User: The target is a CopG family ribbon-helix-helix protein from Brevundimonas sp. SPF441.

Target sequence: MSDKTHANVAARLPQSVIAGLKAEREALGLRSVSAVVERRLQRCVANGFAAGISRQPLSGSRVDLAFKRHFVDALKEIAKDQQADLGSLIYSATADLRAPSRLEGVSTRSHLSADLSGARAA

Starting nanobody, numbered sequentially along its chain: QVQLVESGGGLVQAGGSLRLSCAASRRGGTIIEIAWFRQAPGKEREFVAKINLLTDTTTYGDSVKGRFTISRDNAEYLVYLQMDSLKPEDTAVYYCAARIFPMGRRSPGEFDYWGQGTQVTVSS

A model of the two together, with the target as the first chain:
């Protein structure tokens, strides 16, 4: 049952990925696995999916995630544009084997850098 | 690809308010972030505010924090900059800019598309 502000989505993830997400949640002090996945999706959408967008494995375990509705709507548009489904976007963001990315509030370096002087900025 | 049109600029007395609009249209890709920049005569372009359209997370430049508010219309690619308590130092050409996914040929930290700008003049 989704509320007015959130929607539920599902992805199939290998157990090793699920375990990694739970560890990342604890290390970052986040409230949920959904929050970990949201941070990873934000990074991937902003900077690209390092290994591209891969199909979620049919053998993976189903994980239910809750995101704000507008976030889900935006991800659905991206999925459609990339000829992928939403579960595969989630899988591709959670399968990234790089170290967890920390969002230290709103990074002032990426959008308040010295490049405010009219050079191209983050 | 993406076209950005600013509107709402004009002349206003110090202490007054204006609301700028950035109307975005696209034929491909997904707009993921819209930002406002400004450039005063003889100065370098300055970051004003941005909104992530995926998360509604907003970020403000220090000089406008608490006075300006960025928001958006979810049904349209319309982003607003509400500017309150305007000062003569806010006089500038204001530009909106957009990031899209997938990231094209831009460098990290750059925006893919820019509007033509709208003049805001704050008289003392």
């Amino acid at each position: 049952m989704s509320d007015k502000t959130h929607a539920n989505v599902a992805a199939r993830l290998p157990q090793s990925v699920i375990a990694g997400l739970k560890a990342e949640r604890e290390a970052l002090g986040l409230r949920s696995v959904s929050a970990v996945v949201e941070r990873r999706l934000q990074r991937c959408v902003a900077n690209g999916f390092a290994a591209g967008i891969s199909r979620q494995p049919l053998s993976g375990s189903r994980v239910d995630l809750a995101f704000k509705r507008h976030f889900v709507d935006a991800l659905k548009e991206i999925a459609k544009d990339q000829q992928a489904d939403l579960g595969s976007l989630i899988y591709s963001a959670t399968a990234d084997l790089r170290a967890p990315s920390r969002l230290e509030g709103v990074s002032t370096r990426s959008h308040l850098s010295a490049d405010l002087s009219g050079a191209r900025a983050a | 690809q993406v076209q950005l049109v600013e509107s709402g600029g004009g002349l206003v007395q110090a202490g007054g308010s204006l609301r700028l609009s950035c109307a975005a249209s696209r034929r491909g890709g997904t707009i993921i972030e819209i930002a406002w920049f400004r450039q005063a005569p003889g100065k370098e372009r300055e970051f004003v505010a941005k909104i992530n359209l995926l998360t509604d997370t907003t970020t403000y430049g220090d000089s406008v924090k608490g006075r300006f508010t960025i928001s958006r219309d979810n049904a349209e690619y319309l982003v607003y900059l509400q500017m309150d308590s305007l000062k003569p130092e806010d006089t500038a050409v204001y530009y909106c800019a957009a990031r899209i996914f997938p990231m094209g040929r831009r460098s990290p930290g750059e925006f893919d598309y820019w509007g033509q700008g709208t003049q805001v003049t704050v008289s003392s």

All structures and binding effects here are computed by a model, not measured.

True or false: Asp56→Leu, in the binder's CDR2, weakens predicted binding.

Advisor: False; it is predicted to bind more tightly and becomes the best design so far. Asp56 lies against the target's His70 and hydrogen-bonds to it. Leucine gives up the bond but stays against the histidine, and the binder shifts. A nonpolar side chain may suit this spot because it sheds water more easily than a charged one.

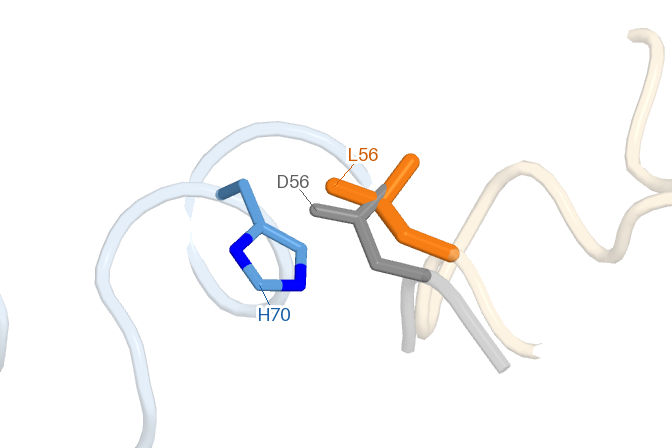
Asp56→Leu beside the target's His70, with the old side chain gray, the new one orange and target residues blue. Only one of the repeated predictions is pictured each time, with dashes for its possible hydrogen bonds; the text follows the consensus of the predictions, so the two can differ.

User: Does Met103→Leu in CDR3 hurt binding?

Advisor: No, predicted binding is essentially unchanged, so methionine stays. It only grazes the target's Ala46 and Asn47, and leucine, in a shifted pose, finds no lasting contact. There seems to be little here to lose.

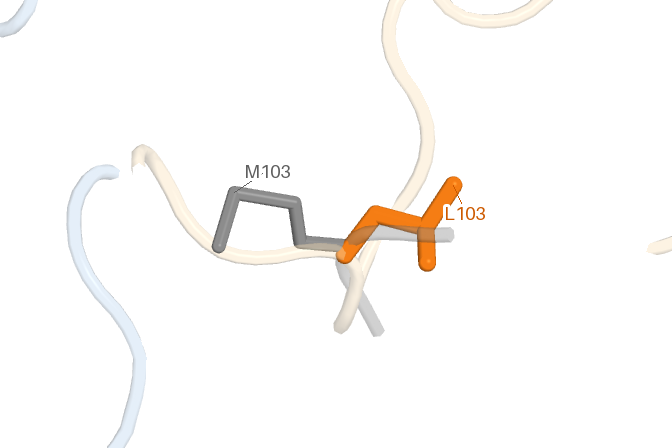
Met103→Leu, with the old binder overlaid on the new pose and no target residue close enough to draw.

User: Explain what Ser107→Ala, also in CDR3, does.

Advisor: It leaves predicted binding unchanged and is not kept. Neither residue has a steady hold on the target, so removing the hydroxyl probably matters little.

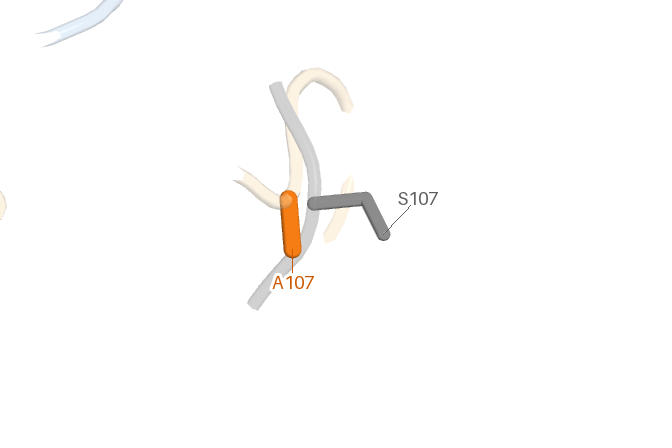
Ser107→Ala, with no target residue close enough to draw.

User: Is Gly29→Val in CDR1 better, worse or a tie?

Advisor: A predicted tie, so glycine stays. Both residues merely brush the target's Asp81. The pose moves, and the binder's Arg26 gains contact with the target's Glu77 and a salt bridge to Asp81, without a net benefit.

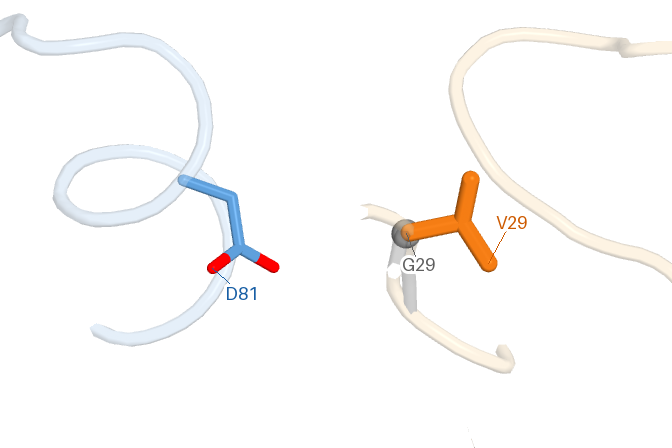
Gly29→Val near the target's Asp81.

User: True or false: Pro102→Ile + Met103→Leu + Phe111→Tyr, all in CDR3, is predicted to bind less tightly than the best design so far.

Advisor: False; predicted binding is tighter, and all three are carried forward. Leu103 now rests against Phe49 and Ile53 in a target loop, a natural hydrophobic match. Ile102 skims the target's Gly48, which proline did not, while position 111 stays out of contact. The binder's Arg26 loses its salt bridge with the target's Glu77. Met103→Leu alone was a tie, so its neighbor may help position it, but no single mutation can take the credit.

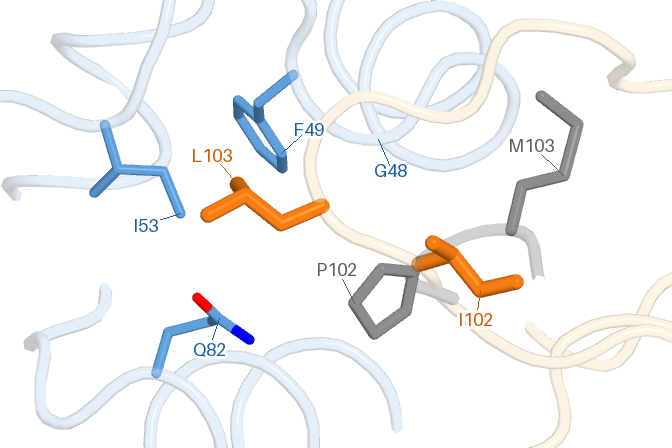
Pro102→Ile and Met103→Leu by the target's Gly48, Phe49, Ile53 and Gln82, with the old binder overlaid on the new pose.

User: Does Leu56→Gly + Ile102→Arg + Leu103→Ala hurt binding?

Advisor: Yes, it hurts predicted binding badly and is discarded. Gly56 no longer reaches the target's His70, and the binder's Thr55 leaves the target's Phe71. Arg102 skims Gly48 as isoleucine did. Ala103 touches Ile53 and has a backbone hydrogen bond with Phe49, but no longer nestles against that residue. Removing nonpolar surface from two binder loops is a plausible cause, though the added charge could also contribute.

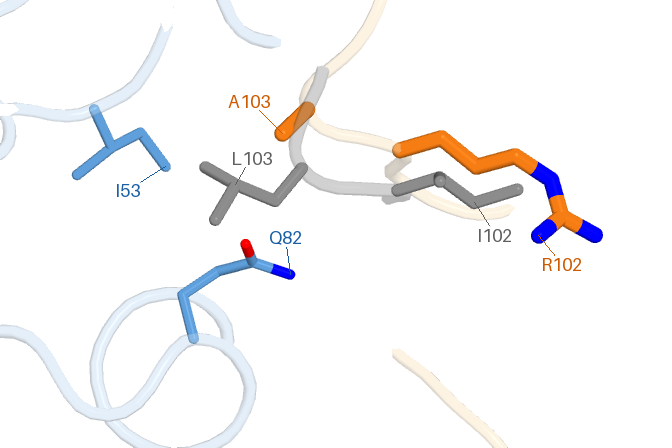
Ile102→Arg and Leu103→Ala near the target's Ile53 and Gln82, with the old binder overlaid on the new pose.

User: What does Thr55→Ser in CDR2 do?

Advisor: It leaves predicted binding about the same, and threonine stays. Thr55 sits against the target's Gln42 and Phe71 and hydrogen-bonds to the backbone of His70. Serine, a methyl group smaller, only grazes Gln42 and His70. The tie suggests that threonine's closer contacts contribute little.

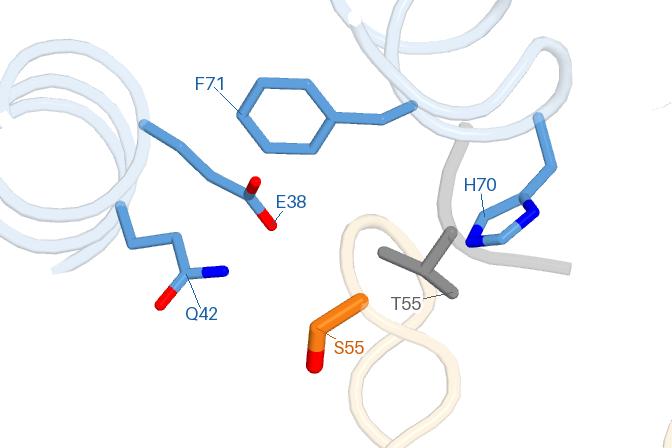
Thr55→Ser among the target's Glu38, Gln42, His70 and Phe71.

User: Tag Leu56→Ala + Leu103→Phe + Gly104→Ala as better, worse or a tie.

Advisor: Worse, by a large predicted margin, so it is dropped. The model cannot place this variant reliably, leaving its contacts unknown. Beforehand, Leu56 meets the target's His70, Leu103 meets Phe49 and Ile53, and Gly104 in CDR3 lightly touches Asn47 and Gly48. Lost contact at 56, crowding at 103 or reduced flexibility at 104 could each be responsible.

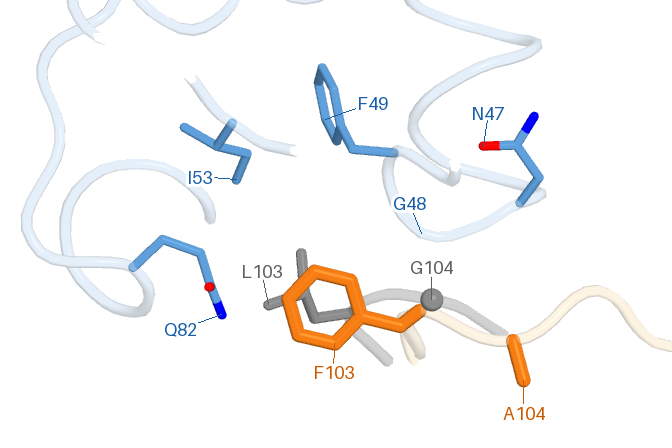
Leu103→Phe and Gly104→Ala, overlaid on the earlier pose near the target's Asn47, Gly48, Phe49, Ile53 and Gln82.

User: True or false: Leu53→Met in CDR2 weakens predicted binding.

Advisor: False; predicted binding is roughly equal, and leucine stays. The binder's Leu53 only just reaches the target's Ala74, and methionine makes no lasting contact. That light touch appears dispensable.

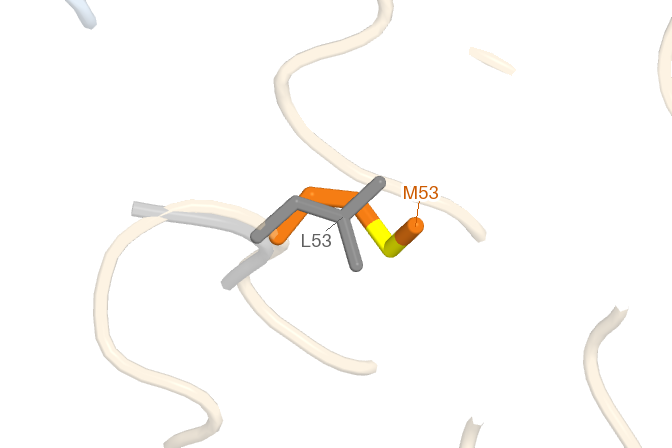
Leu53→Met, with no target residue close enough to draw.

User: Does Leu54→Ser, next along CDR2, hurt binding?

Advisor: Yes, it hurts predicted binding and is not kept. Leu54 fits against Val45, Phe71 and Ala74 on the target's helices and hydrogen-bonds to the backbone of His70. Serine retains only the Phe71 contact, and the binder's Thr55 loses its own contact with that residue. A small polar side chain likely leaves this hydrophobic patch poorly covered.

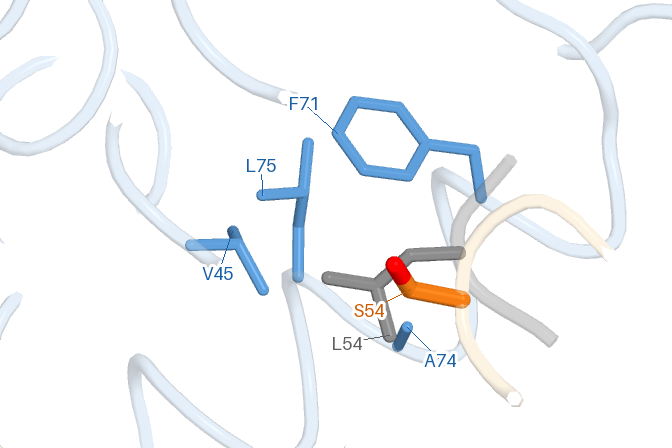
Leu54→Ser facing the target's Val45, Phe71, Ala74 and Leu75.

User: Explain the effect of Asn52→Asp + Leu56→Gly + Leu103→Pro.

Advisor: It impairs predicted binding, so the best design so far stands. Position 52 in CDR2 has no steady target contact either way, and Gly56 again gives up the target's His70. Pro103 meets Ile53 and Gln82 and has a backbone hydrogen bond with Phe49, but lacks leucine's close fit against it. The binder's Leu54 picks up the target's Gln42 and Leu75, apparently too little to compensate. Both variants with Gly56 do worse, but both also replace Leu103, so the causes cannot be separated.

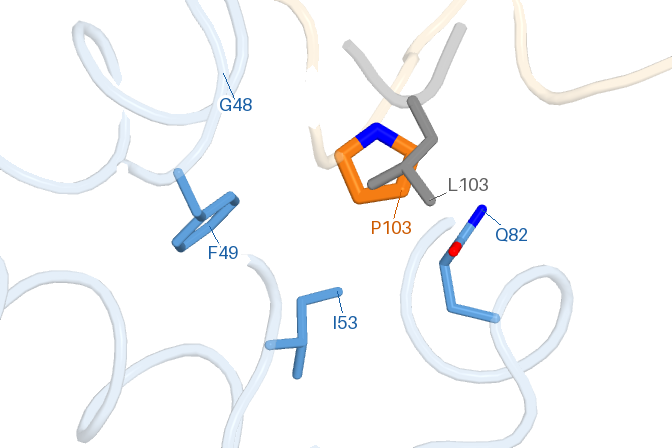
Leu103→Pro near the target's Gly48, Phe49, Ile53 and Gln82.

User: Better, worse or a tie: Leu54→Ala + Phe101→Val + Gly104→Tyr?

Advisor: Much worse in the prediction, and it is set aside. No trustworthy bound arrangement emerges. Phe101 in CDR3 normally spans the target's Val45, Phe49, Ile78 and Gln82, while Leu54 covers Val45, Phe71 and Ala74. Shrinking both probably strips away much of the hydrophobic contact. Tyrosine also adds bulk where glycine skims the target's Asn47 and Gly48, and its share of the loss is unknown.

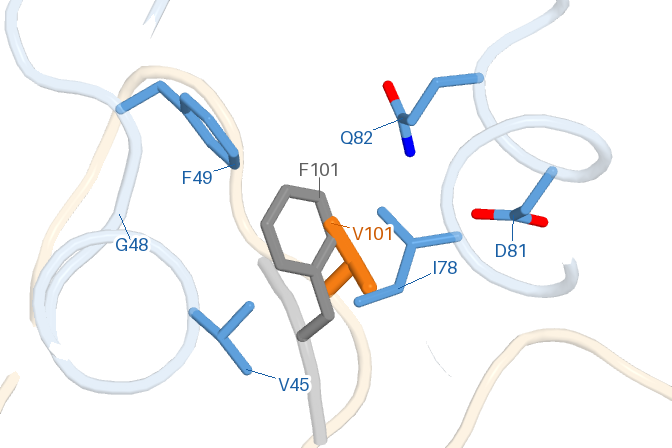
Phe101→Val amid the target's Val45, Gly48, Phe49, Ile78, Asp81 and Gln82.

User: True or false: the Leu53→Tyr variant is predicted to bind less tightly than the best design so far.

Advisor: False; it is predicted to bind more tightly, and tyrosine is carried forward. Like leucine, it only brushes the target's Ala74. The pose shifts, and the binder's Thr55 loses contact with the target's Phe71. These contacts do not explain the gain. Since methionine tied here, the ring may have an indirect effect on how CDR2 sits.

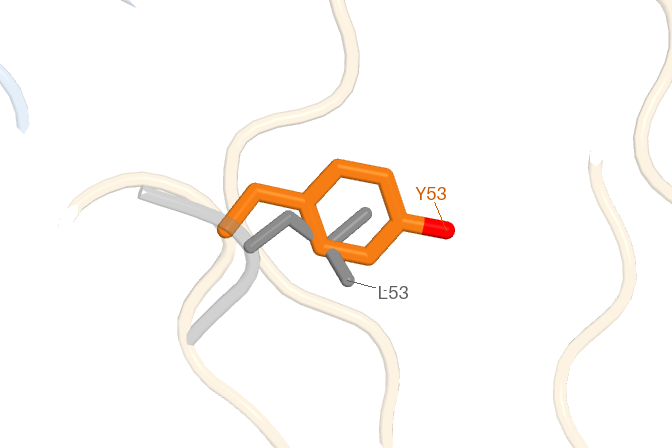
Leu53→Tyr, with the old binder overlaid on the new pose and no target residue close enough to draw.

User: Does Phe101→Ile hurt binding?

Advisor: Yes, predicted binding falls sharply, so phenylalanine stays. Isoleucine still meets the target's Val45, Phe49 and Ile78, but not Gln82. As the pose shifts, the binder's Leu103 loses both its side-chain contact and its backbone hydrogen bond with Phe49, and Leu54 loses its bond to His70. New contacts from the binder's Thr30 to Asp81 and Leu54 to Leu75 do not make up for this. Hydrophobicity alone seems insufficient: the large, flat ring may seat the binder so that both loops engage.

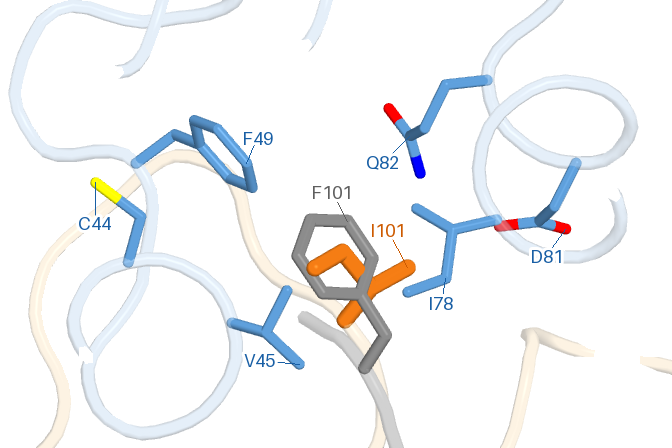
Phe101→Ile among the target's Cys44, Val45, Phe49, Ile78, Asp81 and Gln82.

User: What does Pro108→Tyr in CDR3 do?

Advisor: It leaves predicted binding essentially unchanged and is not adopted. Proline grazes the target's Asn47, whereas tyrosine lies firmly against it in a shifted pose. More contact with this polar residue appears to bring no net benefit.

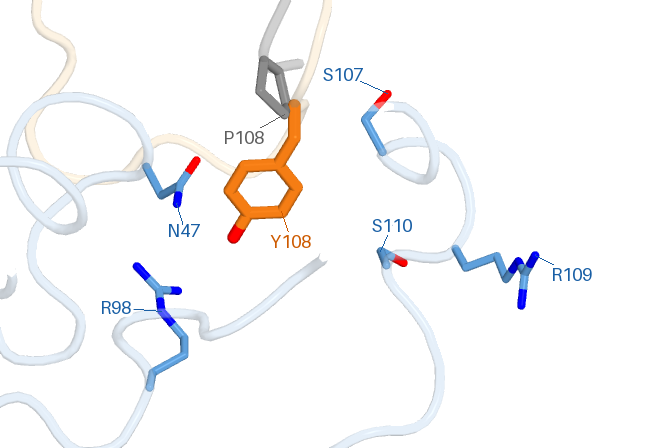
Pro108→Tyr near the target's Asn47, Arg98, Ser107, Arg109 and Ser110.

User: Is Leu54→Glu better, worse or a tie?

Advisor: Far worse in the prediction, so leucine stays. The model finds no dependable placement for this variant. In leucine's place, glutamate would press a negative charge against the target's Val45, Phe71 and Ala74, none of which can offset it. Together with the loss from serine, this suggests the patch needs a nonpolar partner.

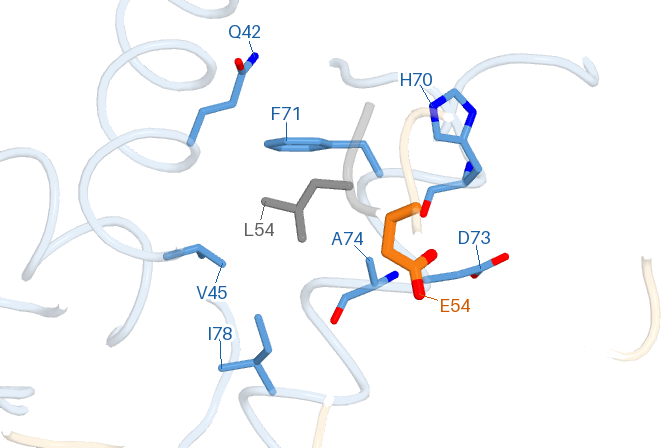
Leu54→Glu, overlaid on the earlier pose near the target's Val45, His70, Phe71, Asp73 and Ala74.

User: Which design is best overall, and what does this target want from a binder?

Advisor: The best carries Leu53→Tyr + Asp56→Leu + Pro102→Ile + Met103→Leu + Phe111→Tyr. It is predicted to bind far better than the starting nanobody, with a confidently modelled interface.

Its sequence: QVQLVESGGGLVQAGGSLRLSCAASRRGGTIIEIAWFRQAPGKEREFVAKINYLTLTTTYGDSVKGRFTISRDNAEYLVYLQMDSLKPEDTAVYYCAARIFILGRRSPGEYDYWGQGTQVTVSS

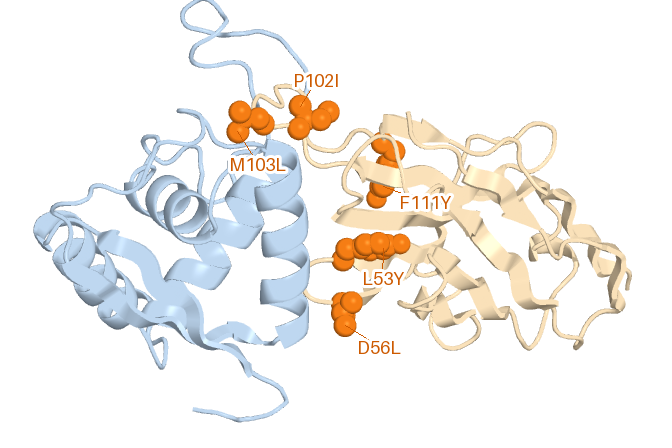
The whole final complex, with the target pale blue, the binder pale orange and side chains that differ from the start as orange spheres.

The predictions favor two hydrophobic anchors on the binder: leucine at 54, against the target's Val45, Phe71 and Ala74, and an aromatic phenylalanine at 101, against Val45, Phe49, Ile78 and Gln82. Beside them, they favor leucine over aspartate at 56, on the target's His70. Leu103, introduced together with Ile102 and Tyr111, covers the target's Phe49, Gly52 and Ile53. Tyrosine is favored at 53 for unclear reasons.

Backbone hydrogen bonds accompany this fit, from the binder's Leu54 to His70, Leu103 to Phe49 and Arg99 to Ala46. The binder's Thr30, Ile32 and Thr55 add contacts with Glu77, Val45 and Gln42, respectively. The substitutions tried at binder positions 29, 55, 107 and 108 make little predicted difference.

The predictions argue against a small polar or acidic residue at 54, against trading the ring at 101 for a branched side chain, and, less certainly, against combinations that shrink Leu56 while replacing Leu103.